Minibinder variants against the P domain of mouse neuroendocrine convertase 1

The target was the P/Homo B domain of mouse neuroendocrine convertase 1, a protease that processes prohormones. The site was a surface formed mainly by beta strands and their adjoining loops, with a mixture of nonpolar, aromatic and charged side chains.

Target sequence: NVPEKKECVVKDNNFEPRALKANGEVIVEIPTRACEGQENAIKSLEHVQFEATIEYSRRGDLHVTLTSAVGTSTVLLAERERDTSPNGFKNWDFMSVHTWGENPVGTWTLKITDMSGRMQNEGRIVNWKLILHGTSSQ

Starting design, a helical minibinder of 92 residues: GPPPPTEEELMREFERIFRRARERAEREGDLDLEDARAIADFIRRYFRRASKENQQLLKAGYQFVVQYYPDPERYGEFAEAAELVREFERQQ

Here is the predicted structure of the unmutated complex.
């Protein structure tokens, strides 16, 4: 009767890339039933990954927050002055452990902002998936 | 001496180290070098022992460090962890 760790991948096959701009904000809502009715259903989280491809002119200017279905917010990426890279993040695994024990069913919210004041910044969020790690029992 | 930790015990310890680092970074707006070192040191010590599934989790911890120290090889203390993750990626 030891709970087996499971993985549920949440994605949007119809997601169209969204523009990211200086002094801008993008909000992506991610509804999920957390693989309900399948062997890999998640009822109690251990951690989550948000895997994303993001293009941006200066990626250290981005701030990214993931808010769980029950309202727990994680800063996946804070502004970082030292990171001046124009190369973005390619299939990058951002991780949160702040949601331990939560039921993941509902709508998650991803927020991406650039409040740097660098008005030449531009990019887009190209694709993503939310990977729920946990157990089918509490 | 005490028995060596199981892989499960090691990964629970990693999760505690990573949680503290992330919470502190969120609060302070930057990753403390001590926390970065703790993550890198854990990877250096245990990466080779971990299953492939858990090596993915350790890689995610390393990627978190790279978000704040984007050229970790220039910091000698991170070089071994960087090489371990790079080798793992080449095998994928």
């Amino acid at each position: 009767n030891v709970p087996e760790k499971k993985e549920c991948v949440v994605k949007d096959n119809n997601f169209e890339p969204r523009a990211l701009k200086a002094n801008g904000e993008v909000i992506v809502e991610i509804p999920t039933r957390a693989c309900e009715g399948q062997e890999n259903a998640i009822k109690s989280l251990e951690h989550v990954q948000f895997e994303a491809t993001i293009e941006y002119s200066r990626r250290g200017d981005l701030h990214v927050t993931l808010t769980s279905a029950v309202g727990t917010s994680t800063v996946l990426l804070a502004e970082r002055e030292r990171d001046t890279s124009p190369n973005g993040f390619k299939n990058w695994d951002f991780m949160s452990v702040h949601t331990w024990g939560e039921n993941p069913v509902g709508t998650w919210t991803l927020k991406i902002t650039d409040m740097s004041g660098r008005m030449q910044n531009e990019g887009r969020i190209v694709n993503w998936k939310l990977i729920l790690h946990g157990t089918s029992s509490q | 001496g005490p028995p060596p930790p199981t892989e499960e015990e090691l990964m629970r310890e990693f999760e505690r180290i990573f949680r503290r680092a992330r919470e502190r970074a969120e609060r302070e707006g930057d990753l403390d070098l001590e926390d970065a070192r703790a993550i890198a040191d854990f990877i250096r010590r245990y990466f080779r022992r971990a299953s492939k599934e858990n090596q993915q989790l350790l890689k995610a911890g390393y990627q978190f460090v790279v978000q704040y120290y984007p050229d970790p090889e220039r910091y000698g203390e991170f070089a071994e962890a960087a090489e371990l993750v790079r080798e793992f990626e080449r095998q994928q």

All structures were computed, and every verdict on binding was a prediction from the modelled interface, not a measurement. In each round, one or more swaps were made in the best design so far and the variant was compared with it. Swaps always refer to binder residues. The first comparison was with the starting design, which could not be placed reliably on the target.

Round 1. The p.Arg19Leu + p.Leu57Tyr variant was set against the starting design, and its predicted binding was equally poor. The swaps removed a positive charge from helix 1 and put an aromatic ring on helix 3. Neither design had a dependable position on the target, so their contacts could not be compared, and both swaps were dropped.

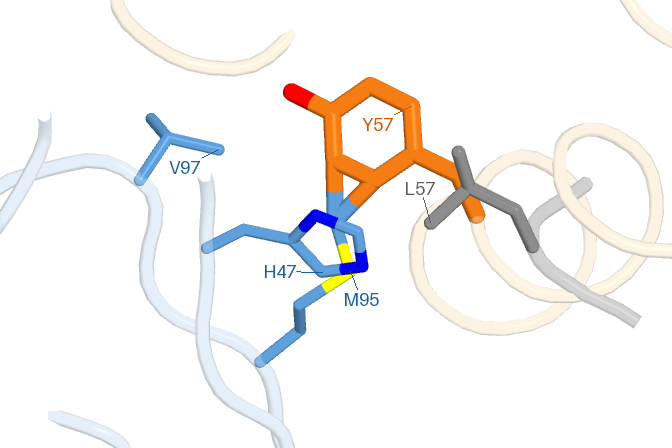
The p.Leu57Tyr swap, with the old side chain in gray, the new one in orange, and target residues His47, Met95 and Val97 in blue. The close-ups each come from a single predicted structure, whose polar contacts are dashed; only those that persist from model to model count as bonds in the text.

Round 2. In silico, p.Leu33Gln + p.Gln91Asp left the expected affinity as poor as before. A nonpolar side chain in helix 2 became polar, and helix 4 gained an acid near the end of the chain. The binder's placement stayed uncertain, and the starting design was retained.

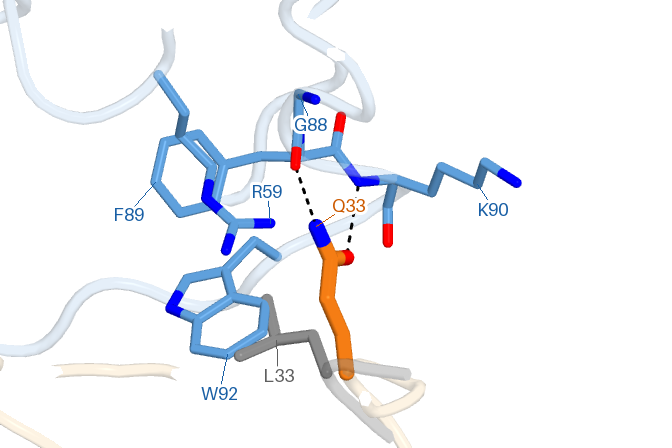
The p.Leu33Gln swap, with the old binder laid onto the new pose, and target Arg59, Gly88, Phe89, Lys90 and Trp92.

Round 3. Swapped into the starting design, p.Ala60Leu did not alter the poor predicted binding. Leucine offered more nonpolar surface on helix 3 than alanine, but no convincing arrangement of the two proteins followed, and the swap was not kept.

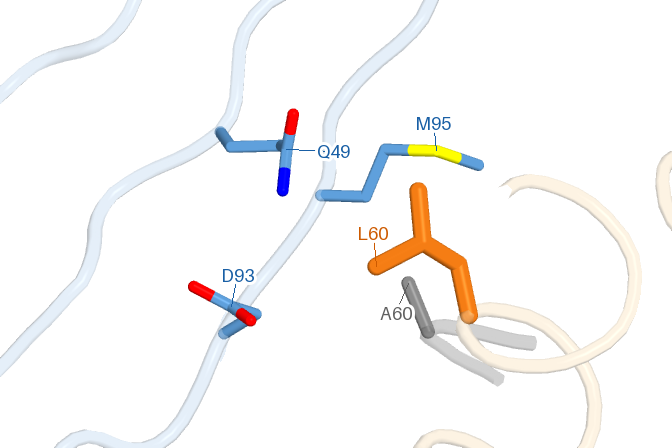
The p.Ala60Leu swap with target Gln49, Asp93 and Met95.

Round 4. The p.Phe18Met variant was compared with the starting design, and its modelled binding was just as poor. A rigid ring in helix 1 gave way to a flexible side chain that was still nonpolar. The interface was undefined with either residue, and phenylalanine stayed.

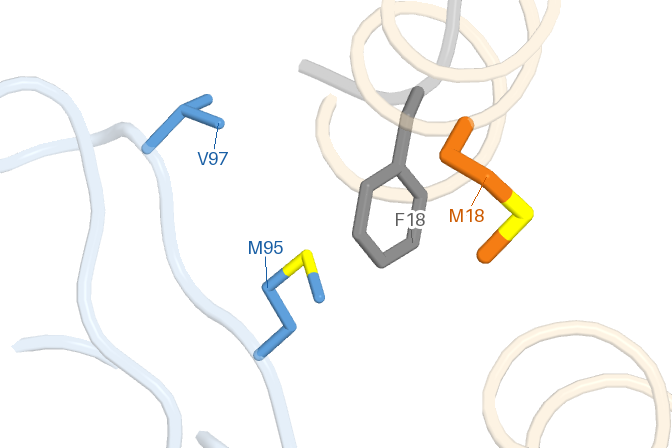
The p.Phe18Met swap with target Met95 and Val97.

Round 5. By computation, p.Glu23Asn was not expected to change the low affinity. It replaced an acid in helix 1 with a shorter, neutral amide. Removing this charge did not settle the binder on the target, and the swap was set aside.

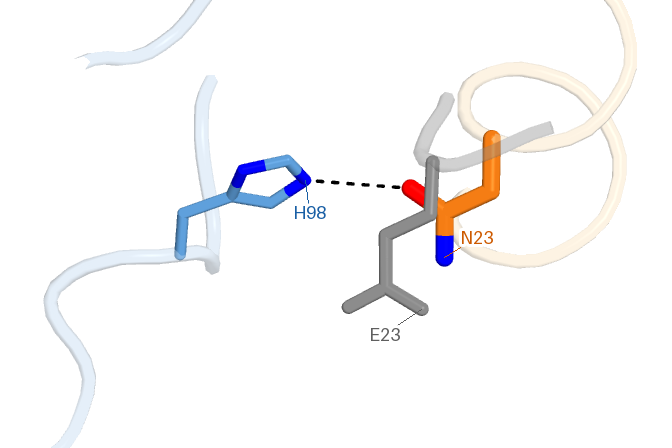
The p.Glu23Asn swap with target His98.

Round 6. Introduced into the starting design, p.Tyr69Asp left predicted binding equally weak. An aromatic residue in the loop after helix 3 became a small acid. There were no trustworthy contacts to interpret before or after, and tyrosine was retained.

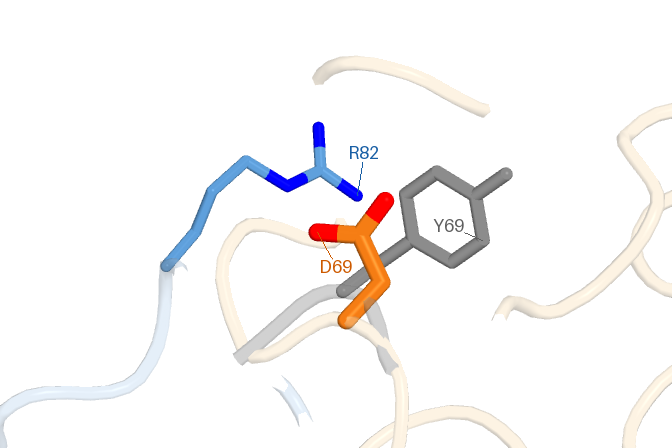
The p.Tyr69Asp swap with target Arg82.

Round 7. The p.Gly29Arg variant was set against the starting design, and the two were indistinguishably poor in predicted binding. Arginine brought a long, positive side chain and less backbone freedom to the loop after helix 1. The complex remained uncertain, so glycine was kept.

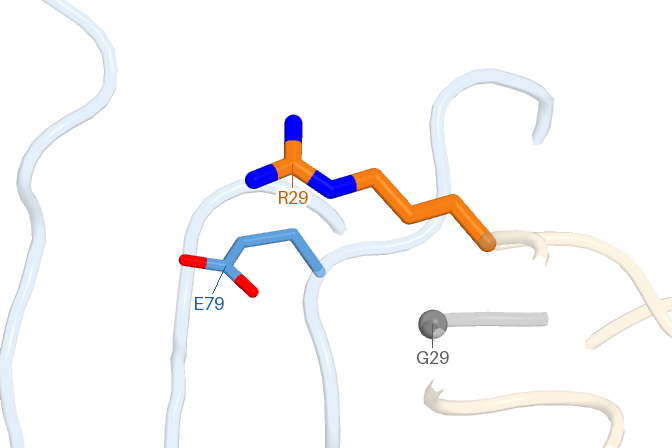
The p.Gly29Arg swap with target Glu79.

Round 8. In silico, p.Glu23Arg made no difference to the poor expected affinity. This reversed the helix 1 charge that round 5 had neutralized. Neither swap produced a defined interface, which suggested that this acid was not the main obstacle, and it stayed in place.

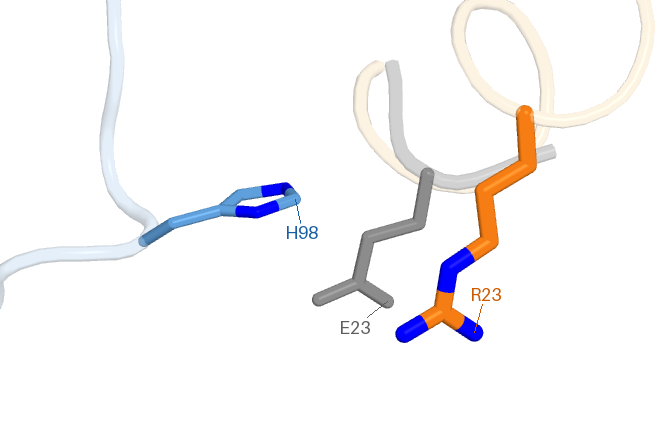
The p.Glu23Arg swap with target His98.

Round 9. Placed in the starting design, p.Val66Trp did not shift the weak modelled binding. Tryptophan can bury a large area when a partner has room for it, but here on helix 3 it gave the binder no reliable placement. It was not carried forward.

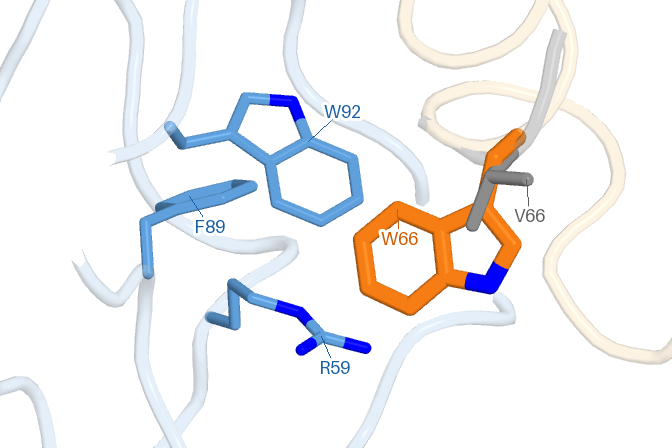
The p.Val66Trp swap with target Arg59, Phe89 and Trp92.

Round 10. The p.Gln63Trp variant was weighed against the starting design, and its computed binding was no better or worse. The same large ring now replaced a polar residue one turn earlier on helix 3. How the proteins met was still unresolved, and the swap was dropped.

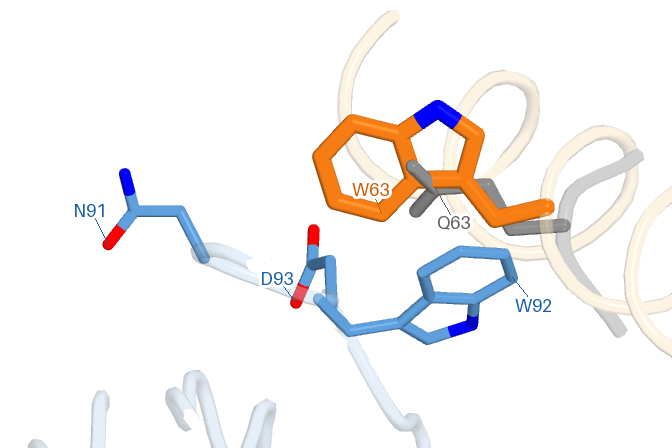
The p.Gln63Trp swap with target Asn91, Trp92 and Asp93.

Round 11. In silico, p.Glu15Leu was predicted to raise affinity greatly. The binder now took up a well-defined position, with Leu15 of helix 1 resting against target Met95. A carboxylate is costly to strip of water beside a nonpolar surface, so the gain plausibly came from removing the acid as well as from adding hydrophobic contact. This variant became the best design so far.

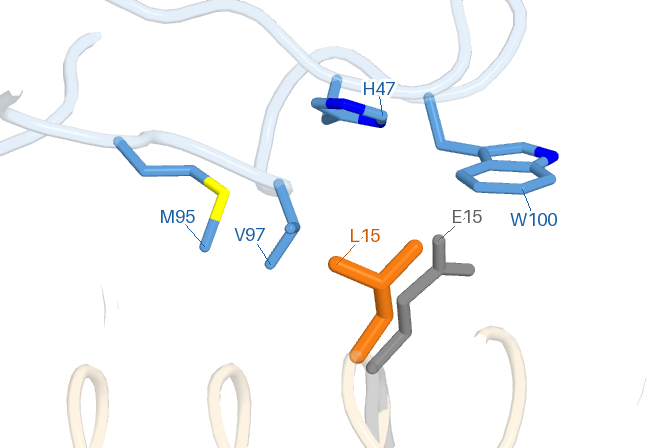
The p.Glu15Leu swap with target His47, Met95, Val97 and Trp100.

Round 12. Swapped into the best design so far, p.Arg74Lys left predicted binding about the same. Neither residue made a lasting contact with the target from this loop position, and the positive charge was preserved. Binder Leu15 picked up a contact with target His47 without evident benefit. The swap was not kept.

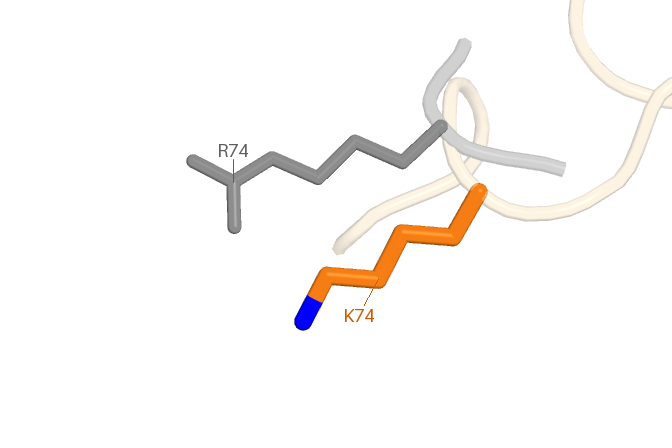
The p.Arg74Lys swap, with no target residue near enough to be drawn.

Round 13. The p.Gly29Lys variant was set against the best design so far, and its predicted binding was far inferior. Glycine had only grazed target Glu79. Although lysine might have paired with that acid, the binder lost its reliable placement altogether. So faint a contact did not explain the loss; possibly the loop needed a backbone shape that glycine adopts easily. Arginine had not helped here in round 7 either, and glycine stayed.

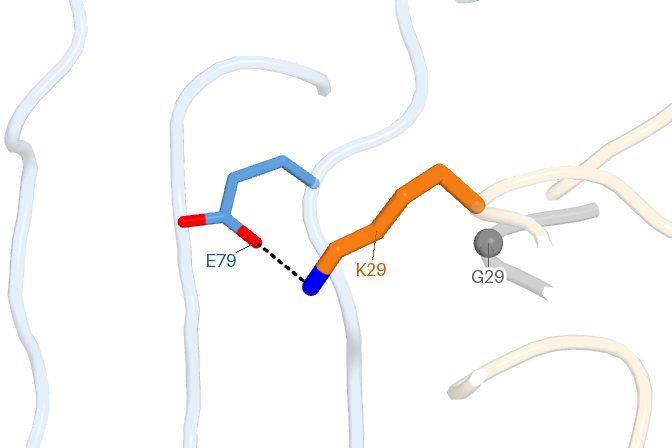
The p.Gly29Lys swap with target Glu79.

Round 14. By computation, p.Arg22Gln + p.Val66Ala was expected to raise affinity by a large margin. On helix 1, Arg22 had hydrogen-bonded to the backbone of target Val75 and Met95. Gln22 bonded to the backbone of Met95 and Val97 instead, and still lay against target His98. On helix 3, Ala66 touched target Trp92 as valine had. Elsewhere, binder Leu57 gained a contact with target Met95 while Leu15 lost its own. Binder Gln67 stopped leaning on target Arg80, and binder Tyr68 lost a backbone hydrogen bond to target Arg82. The shorter amide, both a donor and an acceptor, may have suited the exposed target backbone better, and alanine may have let helix 3 sit more comfortably. Neither swap was tried alone, so neither could be given the credit. Both were carried forward.

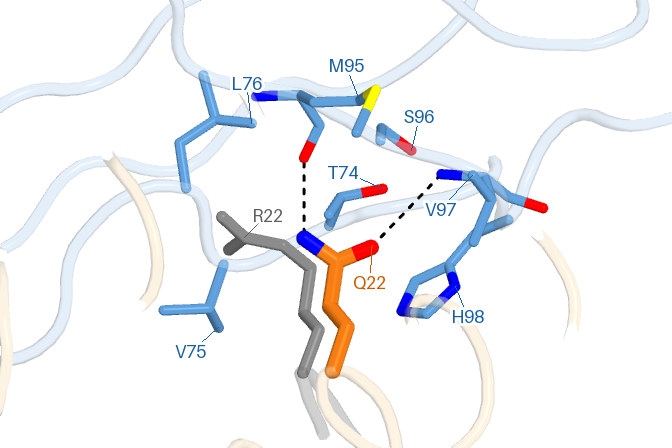
The p.Arg22Gln swap with target Thr74, Val75, Leu76, Met95, Ser96, Val97 and His98.

Round 15. Added to the best design so far, p.Gln63Leu slightly boosted modelled binding. Glutamine on helix 3 had touched target Trp92 and hydrogen-bonded to the backbone of target Asp93. Leucine gave up that bond and fitted against both residues. Better nonpolar contact beside the tryptophan ring probably just outweighed the lost bond, and the swap was kept.

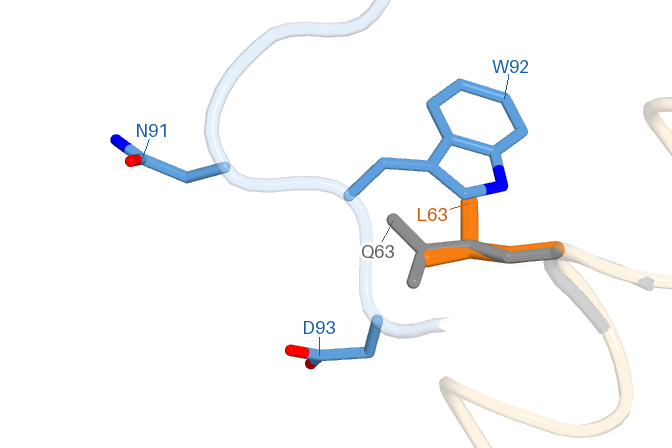
The p.Gln63Leu swap with target Asn91, Trp92 and Asp93.

Round 16. The p.Met11Arg variant was compared with the best design so far, and its predicted binding was superior. Methionine on helix 1 had made no persistent contact, whereas arginine lay along target Glu46 and formed a salt bridge with it. Binder Leu15 also exchanged a contact with target Trp100 for contacts with Glu46 and His47. The new charge pair, made from a previously idle position, was the likeliest source of the gain. Arg11 was carried forward.

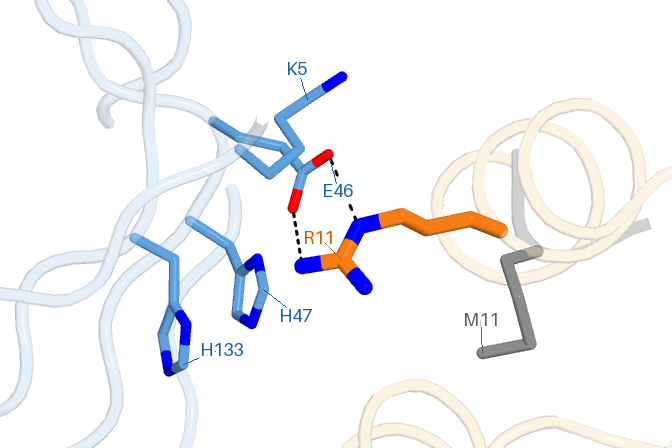
The p.Met11Arg swap with target Lys5, Glu46, His47 and His133.

Round 17. In silico, p.Glu26Trp was expected to lower affinity. Glutamate on helix 1 had nestled against target Val75 and His98, hydrogen-bonding to the Val75 backbone and to His98. Tryptophan kept only the nonpolar contact with Val75. Binder Arg19 gained a hydrogen bond to the backbone of target Val97, while binder Gln22 bonded to target His98 and binder Glu23 touched it. These additions apparently did not make up for the glutamate's polar fit, and the swap was rejected.

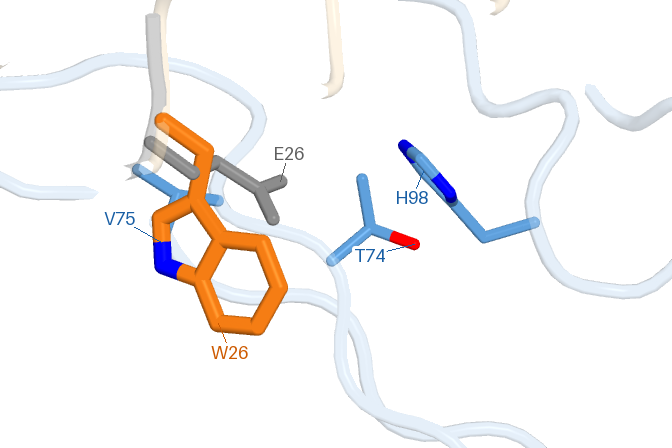
The p.Glu26Trp swap with target Thr74, Val75 and His98.

Round 18. Swapped into the best design so far, p.Leu63Val impaired predicted binding. Leucine had reached target Trp92 and Asp93, but valine reached only Trp92. Along helix 3, Lys59 lost its salt bridge with target Asp93, Ala66 its contact with target Trp92, and Gln67 its backbone hydrogen bond to target Arg80. On helix 1, Arg12 and Leu15 gained contacts with target Trp100, and Glu23 with target His98. The pattern suggested that the shorter, beta-branched side chain shifted the binder at the expense of helix 3. Leucine was retained.

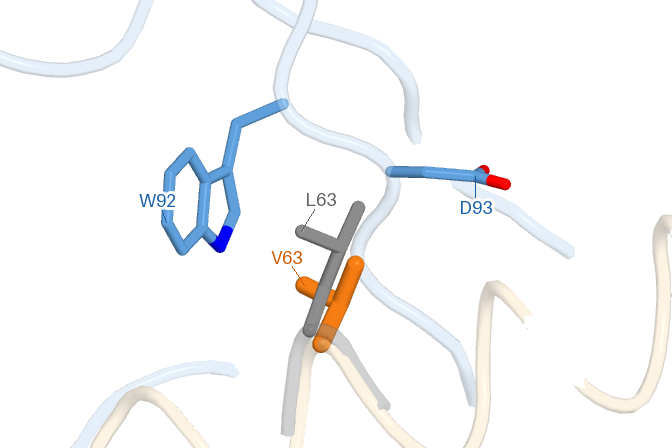
The p.Leu63Val swap with target Trp92 and Asp93.

The best design overall was that of round 16, carrying p.Met11Arg + p.Glu15Leu + p.Arg22Gln + p.Gln63Leu + p.Val66Ala. Its predicted binding was far better than that of the start, and its interface was modelled with confidence.

Final sequence: GPPPPTEEELRREFLRIFRRAQERAEREGDLDLEDARAIADFIRRYFRRASKENQQLLKAGYLFVAQYYPDPERYGEFAEAAELVREFERQQ

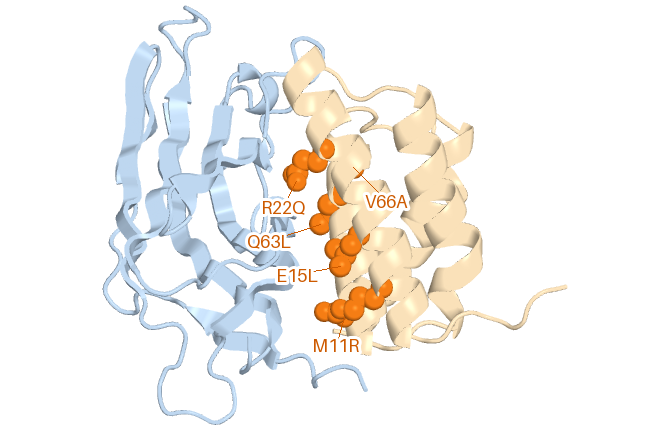
The whole final complex, with the target in pale blue, the binder in pale orange, and side chains that differ from the start as orange spheres.

The predictions favored a binder that used helices 1 and 3 to cover the target's nonpolar strand residues, with polar contacts around them. Binder Phe18, Leu57 and Ala60 covered target Met95, while Phe18 and Arg19 lay over target Val97. The most helpful single swap put leucine in place of an acid at binder position 15, which ended up against target Glu46 and His47. At target Trp92, the predictions favored leucine at binder position 63, slightly over glutamine and plainly over valine. Alanine at 66 and glutamine at 22 were favored as a pair, with their separate shares unknown.

The favored polar side chains met the target's backbone or an opposite charge. Binder Gln22 bonded to the backbone of target Met95 and Val97, and binder Glu26 to the Val75 backbone and to His98. Binder Gln67 bonded to the backbone of target Leu76 and to Trp92 while touching Leu77 and Phe94, and its neighbour Tyr68 rested on target Arg80. Salt bridges joined binder Glu8, Arg11 and Lys59 to target Lys5, Glu46 and Asp93 respectively, although only the Arg11 position was tested by a swap.

The predictions argued against glutamate at binder position 15, tryptophan at 26, lysine in place of the loop glycine at 29, and valine at 63. Swaps that changed nothing while the binder lacked a defined interface gave little evidence of what those positions would tolerate once it had one.